The starting design is a nanobody modelled against a GNAT family N-acetyltransferase, where it sits across a loop and the neighbouring strands. Every structure and binding outcome described here is computed rather than measured.

Target sequence: MGRLIRLDRTGHTTLTEWSATDPEAHETAAAAFRRELDSGMLASAPQADGTAEVVRELPVDAELVVLRRPIAGG

Starting nanobody, numbered sequentially along the chain: QVQLVETGGGSVQAGDSLTLSCAASERISSSANLGWYRQVPGKEREPVAALSLLIGETNYADSVEGRFTISRDNAKNTMYLRMSSLKPEDTAVYYCAAKREDSGFRPTTYWGQGTQVTVSS

Here is the predicted structure of the unmutated complex.
């Protein structure tokens, strides 16, 4: 089960979920993901080693993908 | 039903520090958002600080960044807002909040009653 969240000044908001065994749910989640990227959000997936990988497509097997607005000037 | 109770408000001078506490009546889900908001009469309630329990990250309003710190004591079901270098423009009623998501991603927000913070110059 994967989860797409947006992080902002109010904390996180879950936008959608998907599973590797439900292609329709993943397609719906991928469309929502694309709309967020098109609006200027940055997406990342937490990794087992504590780092976060920037992603440009919604991974089918990720458990969590985090959207956030890029830091201006940084 | 979660009940939240703020304490620690009061009147202080510019430059002072003040710590607000928010006690919850029961354990708050590890997937919730905890937050502090403030409201000046005639304006909408605005976010001040948030802690996502899901990912362990904090976020602050630009106007308080570097001066305010949100934290949590999970064992006591209590969250805090440490406010330092207070300014008159920080004067407001401060509310704590817990935002939970139900099955359908429709959040339910529980609010405290509010506590007044007044900062004199």

The target's loop runs from D8 to G11 and leads into a strand carrying H12 and T14. The binder's CDR1 meets H12, while CDR2 covers I5 and L7 and reaches R68. CDR3 touches T10 and the stretch from T14 to E17, and framework residue P47 rests on the loop. Below, replaced residues are always the binder's, and the partners they touch are the target's.

N33 in CDR1 lies against G11 and hydrogen-bonds to H12, while F105 in CDR3 covers T14, T16 and E17. Does N33->L + F105->R strengthen or weaken the complex?

Prediction: Weakens it greatly, leaving no reliable pose. Leucine cannot make asparagine's side-chain hydrogen bonds, but either replacement could be responsible.

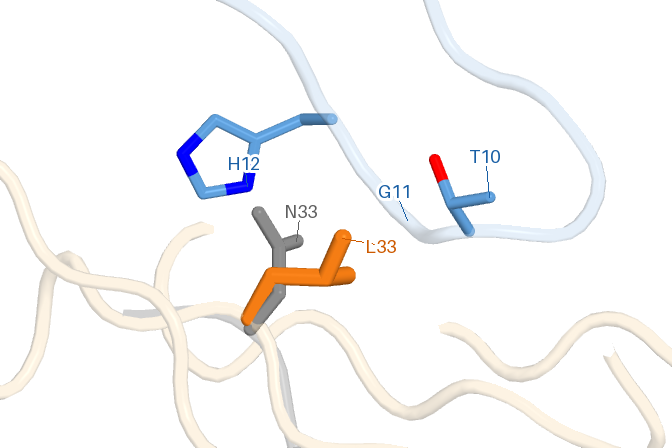
N33->L overlaid on the earlier pose near T10, G11 and H12, with the old side chain gray, the new one orange and target residues blue. Throughout, dashed lines are the polar contacts of just the one model drawn; the text follows the consensus of the predictions, so the two can differ.

K99 in CDR3 hydrogen-bonds to T10. Does N33->W + K99->N + F105->W, which also changes the contacts at H12 and T14, bind less well than the starting design?

Prediction: Yes, far less well, with no dependable placement. The tryptophans may crowd the interface, and asparagine may fall short of T10.

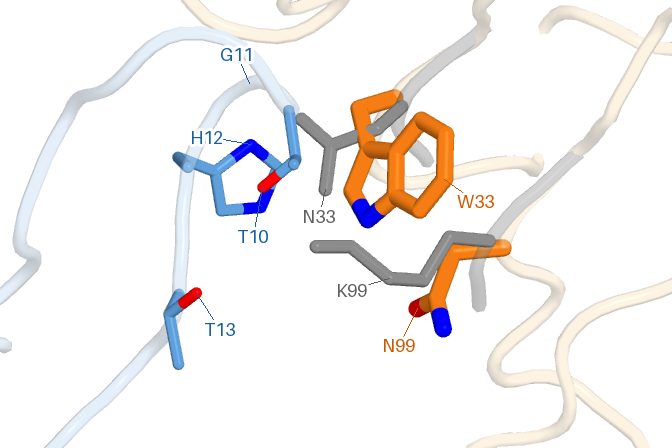
N33->W + K99->N overlaid on the earlier pose beside T10 to T13.

S31 in CDR1 bonds to H12 through its backbone, and S52 in CDR2 touches and hydrogen-bonds to the same histidine. Is S31->F + S52->T + F105->H worse at binding?

Prediction: Yes, much worse. The model finds no convincing arrangement, so contacts cannot tell us which replacement matters.

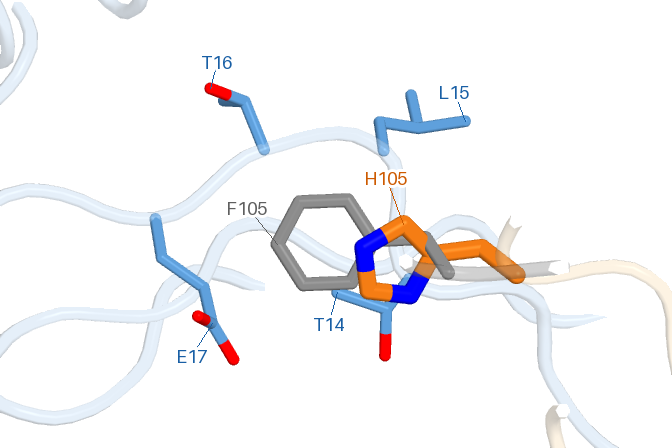
F105->H beside T14 to E17.

E101 in CDR3 rests on T14, hydrogen-bonding to its backbone and side chain. Is the E101->Q variant a stronger or weaker binder?

Prediction: Weaker. Glutamine keeps the backbone bond but loses the side-chain one, and K99 lets go of T10. A charged carboxylate probably accepts the threonine's hydrogen bond better than a neutral amide does.

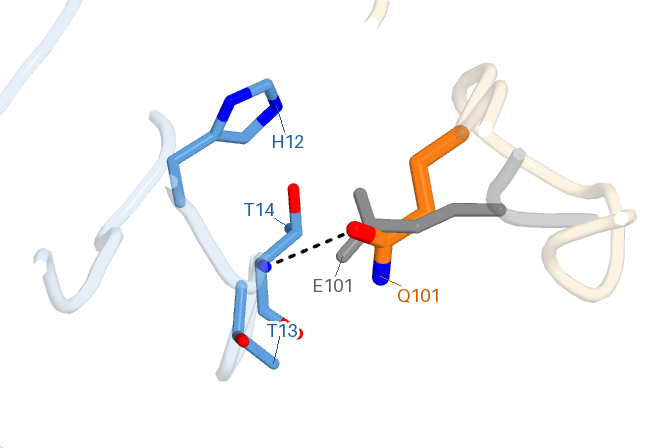
E101->Q beside H12, T13 and T14.

L54 in CDR2 leans on I5 and H12. After L54->Q + E101->R, which also replaces the partner of T14, does the nanobody bind more or less avidly?

Prediction: Much less avidly, it seems, and without a settled pose. Glutamine may suit the greasy I5 poorly, and arginine would bring positive charge near the target's R3.

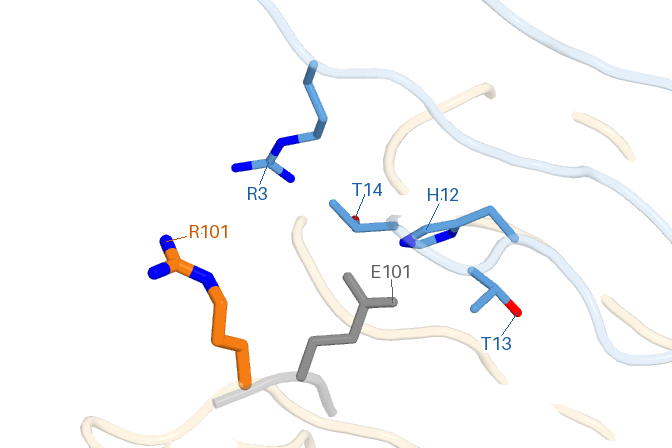
E101->R overlaid on the earlier pose near R3 and T14.

Return to K99 and its hydrogen bond to T10. Does K99->A alone strengthen or weaken the complex?

Prediction: Weakens it. Alanine makes no lasting contact. E101 gains a salt bridge with R3 but stops resting on T14, and F105 leaves T16. Reaching the loop probably takes a long hydrogen-bond donor.

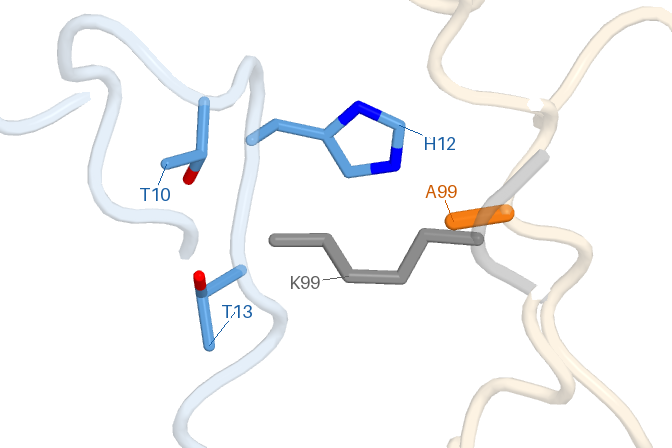
K99->A near T10, H12 and T13.

E57 in CDR2 touches L7 and forms a salt bridge with R68. Does S52->Y + E57->D + F105->M, which also alters contacts at H12 and T14, bind less well?

Prediction: Yes, far less well, and its position is uncertain. Tyrosine may be too large for the serine's space, though the other replacements could contribute.

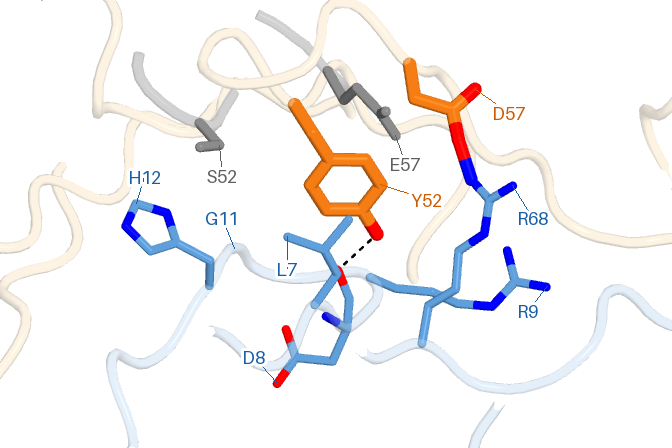
S52->Y + E57->D near L7, H12 and R68.

R100 in CDR3 has no persistent contact with the target. Is the R100->E variant worse at binding?

Prediction: No, it's better, and it becomes the best design so far. Glutamate makes no steady contact either, so contacts do not explain the gain. Negative charge might suit a site bearing R3, R9 and R68.

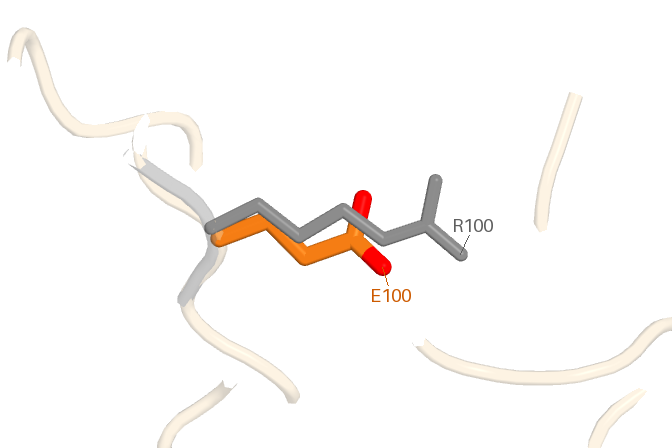
R100->E, with no target residue close enough to draw.

E57 still lies on L7 and pairs with R68. Is the E57->R variant a stronger or weaker binder than the best design so far?

Prediction: Weaker. Arginine only grazes L7, the salt bridge disappears, and the binder's N59 loses D8. Repulsion from R68 is a likely cause.

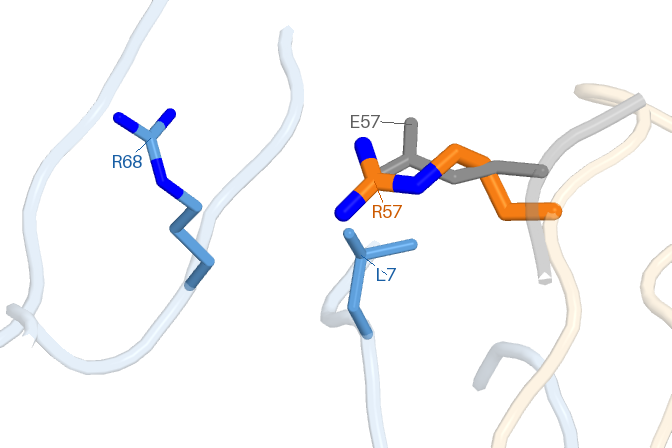
E57->R beside L7 and R68.

In the best design so far, F105 touches T14 and E17, and E57 keeps its bridge. After E57->N + F105->L, is binding more or less avid?

Prediction: Apparently neither, so the pair is not kept. Asparagine stays on L7 without the bridge, and leucine covers T14, T16 and E17. Neither the bridge nor the aromatic ring seems essential, although one replacement could offset the other.

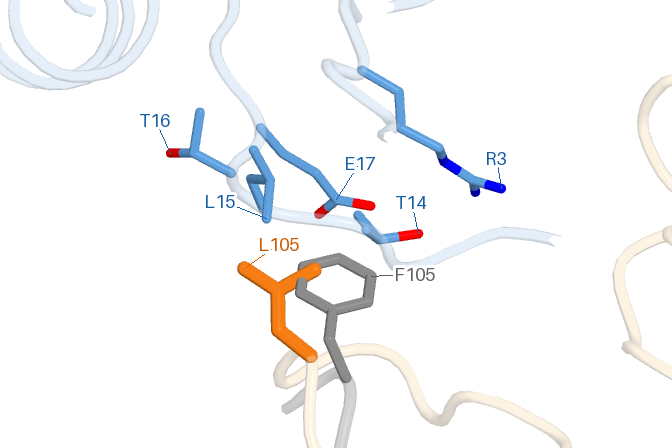
F105->L near R3 and T14 to E17.

G104 in CDR3 makes no steady contact. Does G104->Y strengthen or weaken the complex?

Prediction: Does neither, and the glycine stays. The tyrosine also finds no lasting partner, which probably explains the indifference.

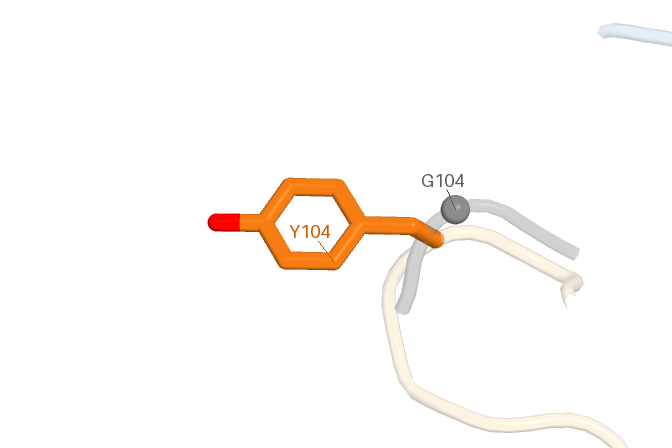
G104->Y, with no target residue within drawing range.

S52 bonds to H12, L54 leans on I5 and H12, and E101 holds T14. Does S52->P + L54->W + E101->D bind less well than the best design so far?

Prediction: Yes, far less well, with no trustworthy pose. Proline could distort CDR2, tryptophan adds bulk, and aspartate may be too short to hold T14.

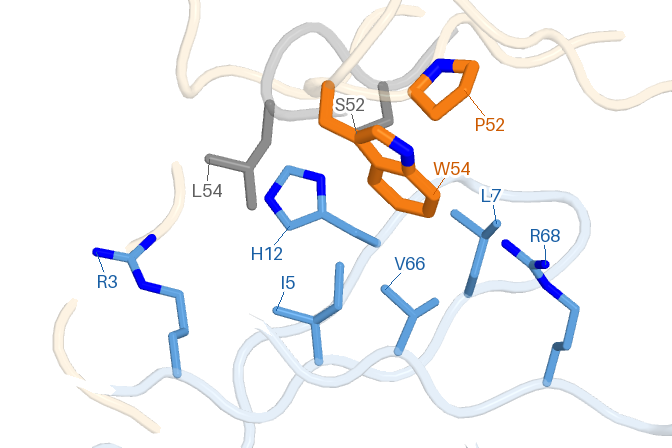
L54->W + S52->P overlaid on the earlier pose near I5, L7 and H12.

N59 in CDR2 touches D8 and R9 and bonds to the D8 backbone, while K99 and E101 hold T10 and T14. Is N59->H + K99->Q + E101->H worse at binding?

Prediction: Yes, much worse, and no clear docking emerges. Disturbing several polar anchors together may be too much.

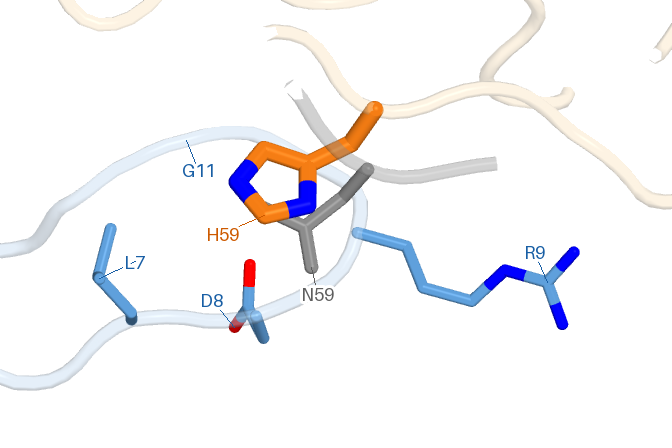
N59->H beside L7, D8, R9 and G11.

I55 in CDR2 covers I5 and L7, next to the contacts of S52 and L54 with H12. Is S52->A + L54->E + I55->M a stronger or weaker binder?

Prediction: Far weaker, with its placement unresolved. Putting a charge against the hydrophobic I5 is one plausible cost, though it is not tested alone.

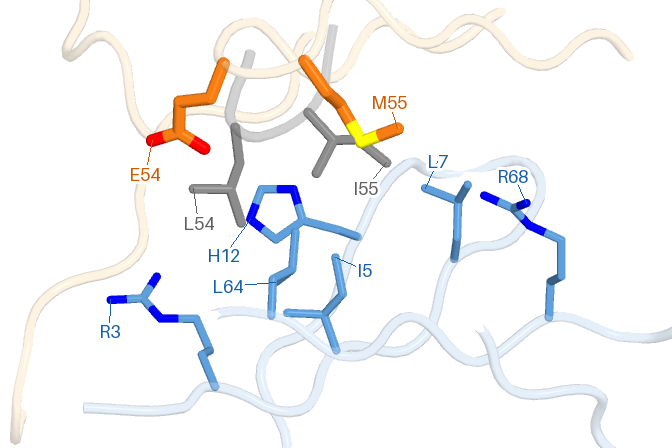
I55->M + L54->E overlaid on the earlier pose near I5, L7 and H12.

S31 has its backbone bond to H12, K99 bonds to T10, and G104 has no steady partner. After S31->D + K99->R + G104->Y, does the nanobody bind more or less avidly?

Prediction: More avidly, it seems, and all three are carried forward. D31 keeps the backbone bond and adds a salt bridge with R3. R99 lies against T10, bonding to its side chain and to the backbone of T10 and H12, as arginine's broad guanidinium group allows. Y104 still lacks a steady contact and made little difference alone, so the gain probably comes from D31, R99 or both.

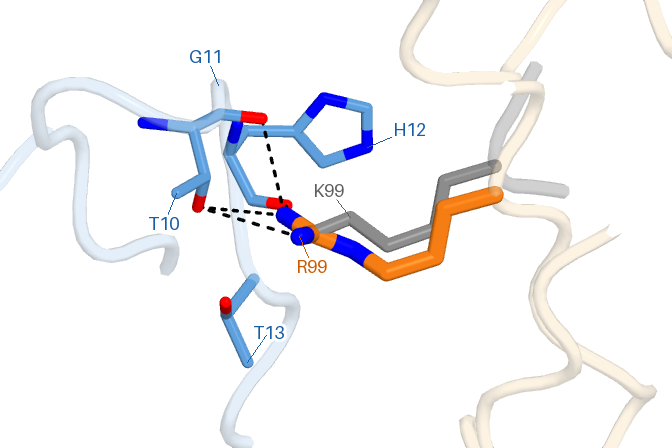
K99->R beside T10 to T13.

S52 still touches and hydrogen-bonds to H12. Does S52->Q strengthen or weaken the complex?

Prediction: Weakens it greatly. Glutamine leaves H12 for L7, G11 and the D8 backbone, while D31 loses its bond to H12 and N59 its bond to D8. The longer side chain seems to shift the binder's seating.

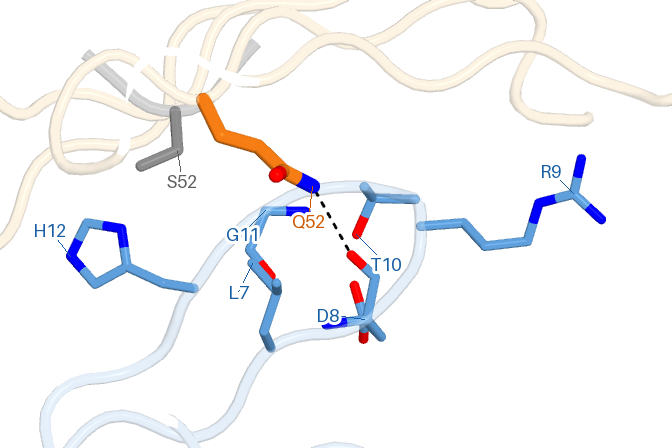
S52->Q beside L7 to H12.

N33 bonds to H12, R99 grips T10 and H12, and F105 covers T14, T16 and E17. Does N33->Y + R99->Q + F105->Y bind less well than the best design so far?

Prediction: Yes, far less well. Y33 moves onto L7 and the loop, bonding to the backbone of D8 and R9, and Y105 bonds to E17. Q99 merely brushes T10 to H12. The new bonds apparently cannot make up for the lost hold on T10 and H12.

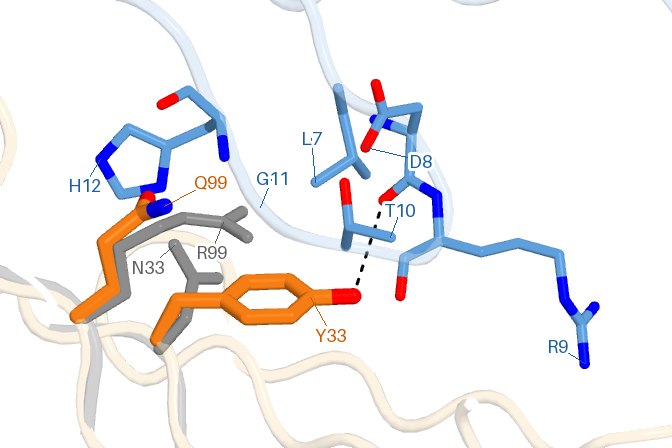
N33->Y + R99->Q near L7 to H12, with the old binder overlaid on the new pose.

A50 in CDR2 touches T10, and S52 bonds to H12. Is A50->V + S52->T worse at binding?

Prediction: No, it's better, and both are kept. V50 rests on R9 and T10, and T52 on L7 and H12. Hydrogen bonds from binder positions 31, 52 and 59 are lost, so snugger packing by small branched side chains may outweigh them. Neither replacement is tested alone, but S52->T appeared in an earlier, much weaker variant, so its companions seem to matter.

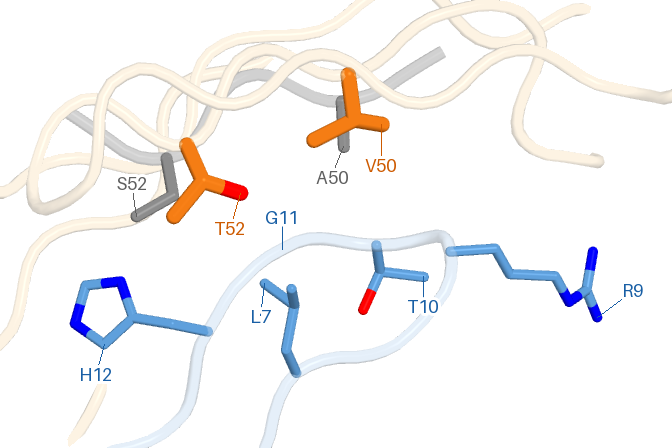
S52->T + A50->V near L7, R9, T10 and H12.

T52 now sits against L7 and H12. Is the T52->Q variant a stronger or weaker binder?

Prediction: Far weaker. Glutamine again trades H12 for G11 and the D8 backbone, and N33 stops packing on H12. The repeat suggests that this position has little room for a long side chain.

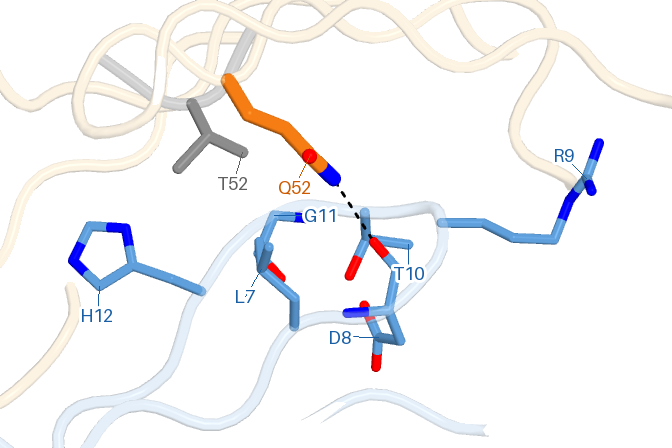
T52->Q beside L7 to H12.

The best design overall carries S31->D + A50->V + S52->T + K99->R + R100->E + G104->Y. It is predicted to bind far better than the starting design, with a confidently modelled interface.

Final sequence: QVQLVETGGGSVQAGDSLTLSCAASERISSDANLGWYRQVPGKEREPVAVLTLLIGETNYADSVEGRFTISRDNAKNTMYLRMSSLKPEDTAVYYCAAREEDSYFRPTTYWGQGTQVTVSS

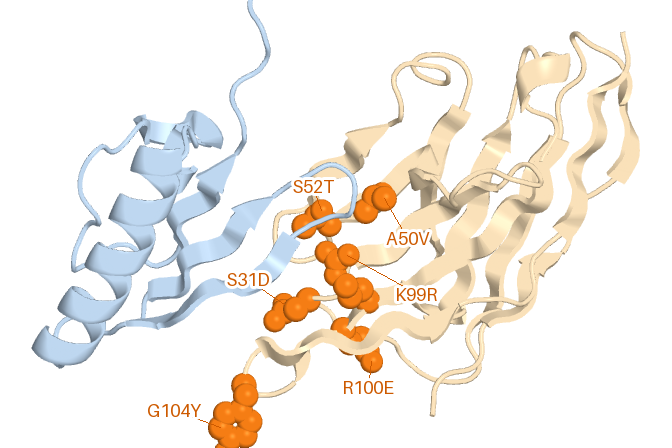
The whole final complex, with the target pale blue, the binder pale orange and side chains that differ from the start as orange spheres.

The predictions favor a binder that holds the target's T10, H12 and T14 with well-placed polar groups: asparagine at binder position 33, arginine at 99 and glutamate at 101. Around these, they favor compact packing, with V50 on R9 and T10, T52 on L7 and H12, and hydrophobic L54 and I55 over I5 and L7. Phenylalanine, or perhaps leucine, suits position 105 over T14 and E17. Acidic residues at 31 and 57 complement the target's R3 and R68, although the latter bridge may be dispensable. Glutamate is preferred to arginine at 100 despite making no steady contact.

The clearest things to avoid are glutamine at 52, arginine at 57, alanine at 99 and loss of the carboxylate at 101. Bulky residues at 33 and 52 and polar ones at 54 also look unfavorable, though that evidence comes only from combined replacements.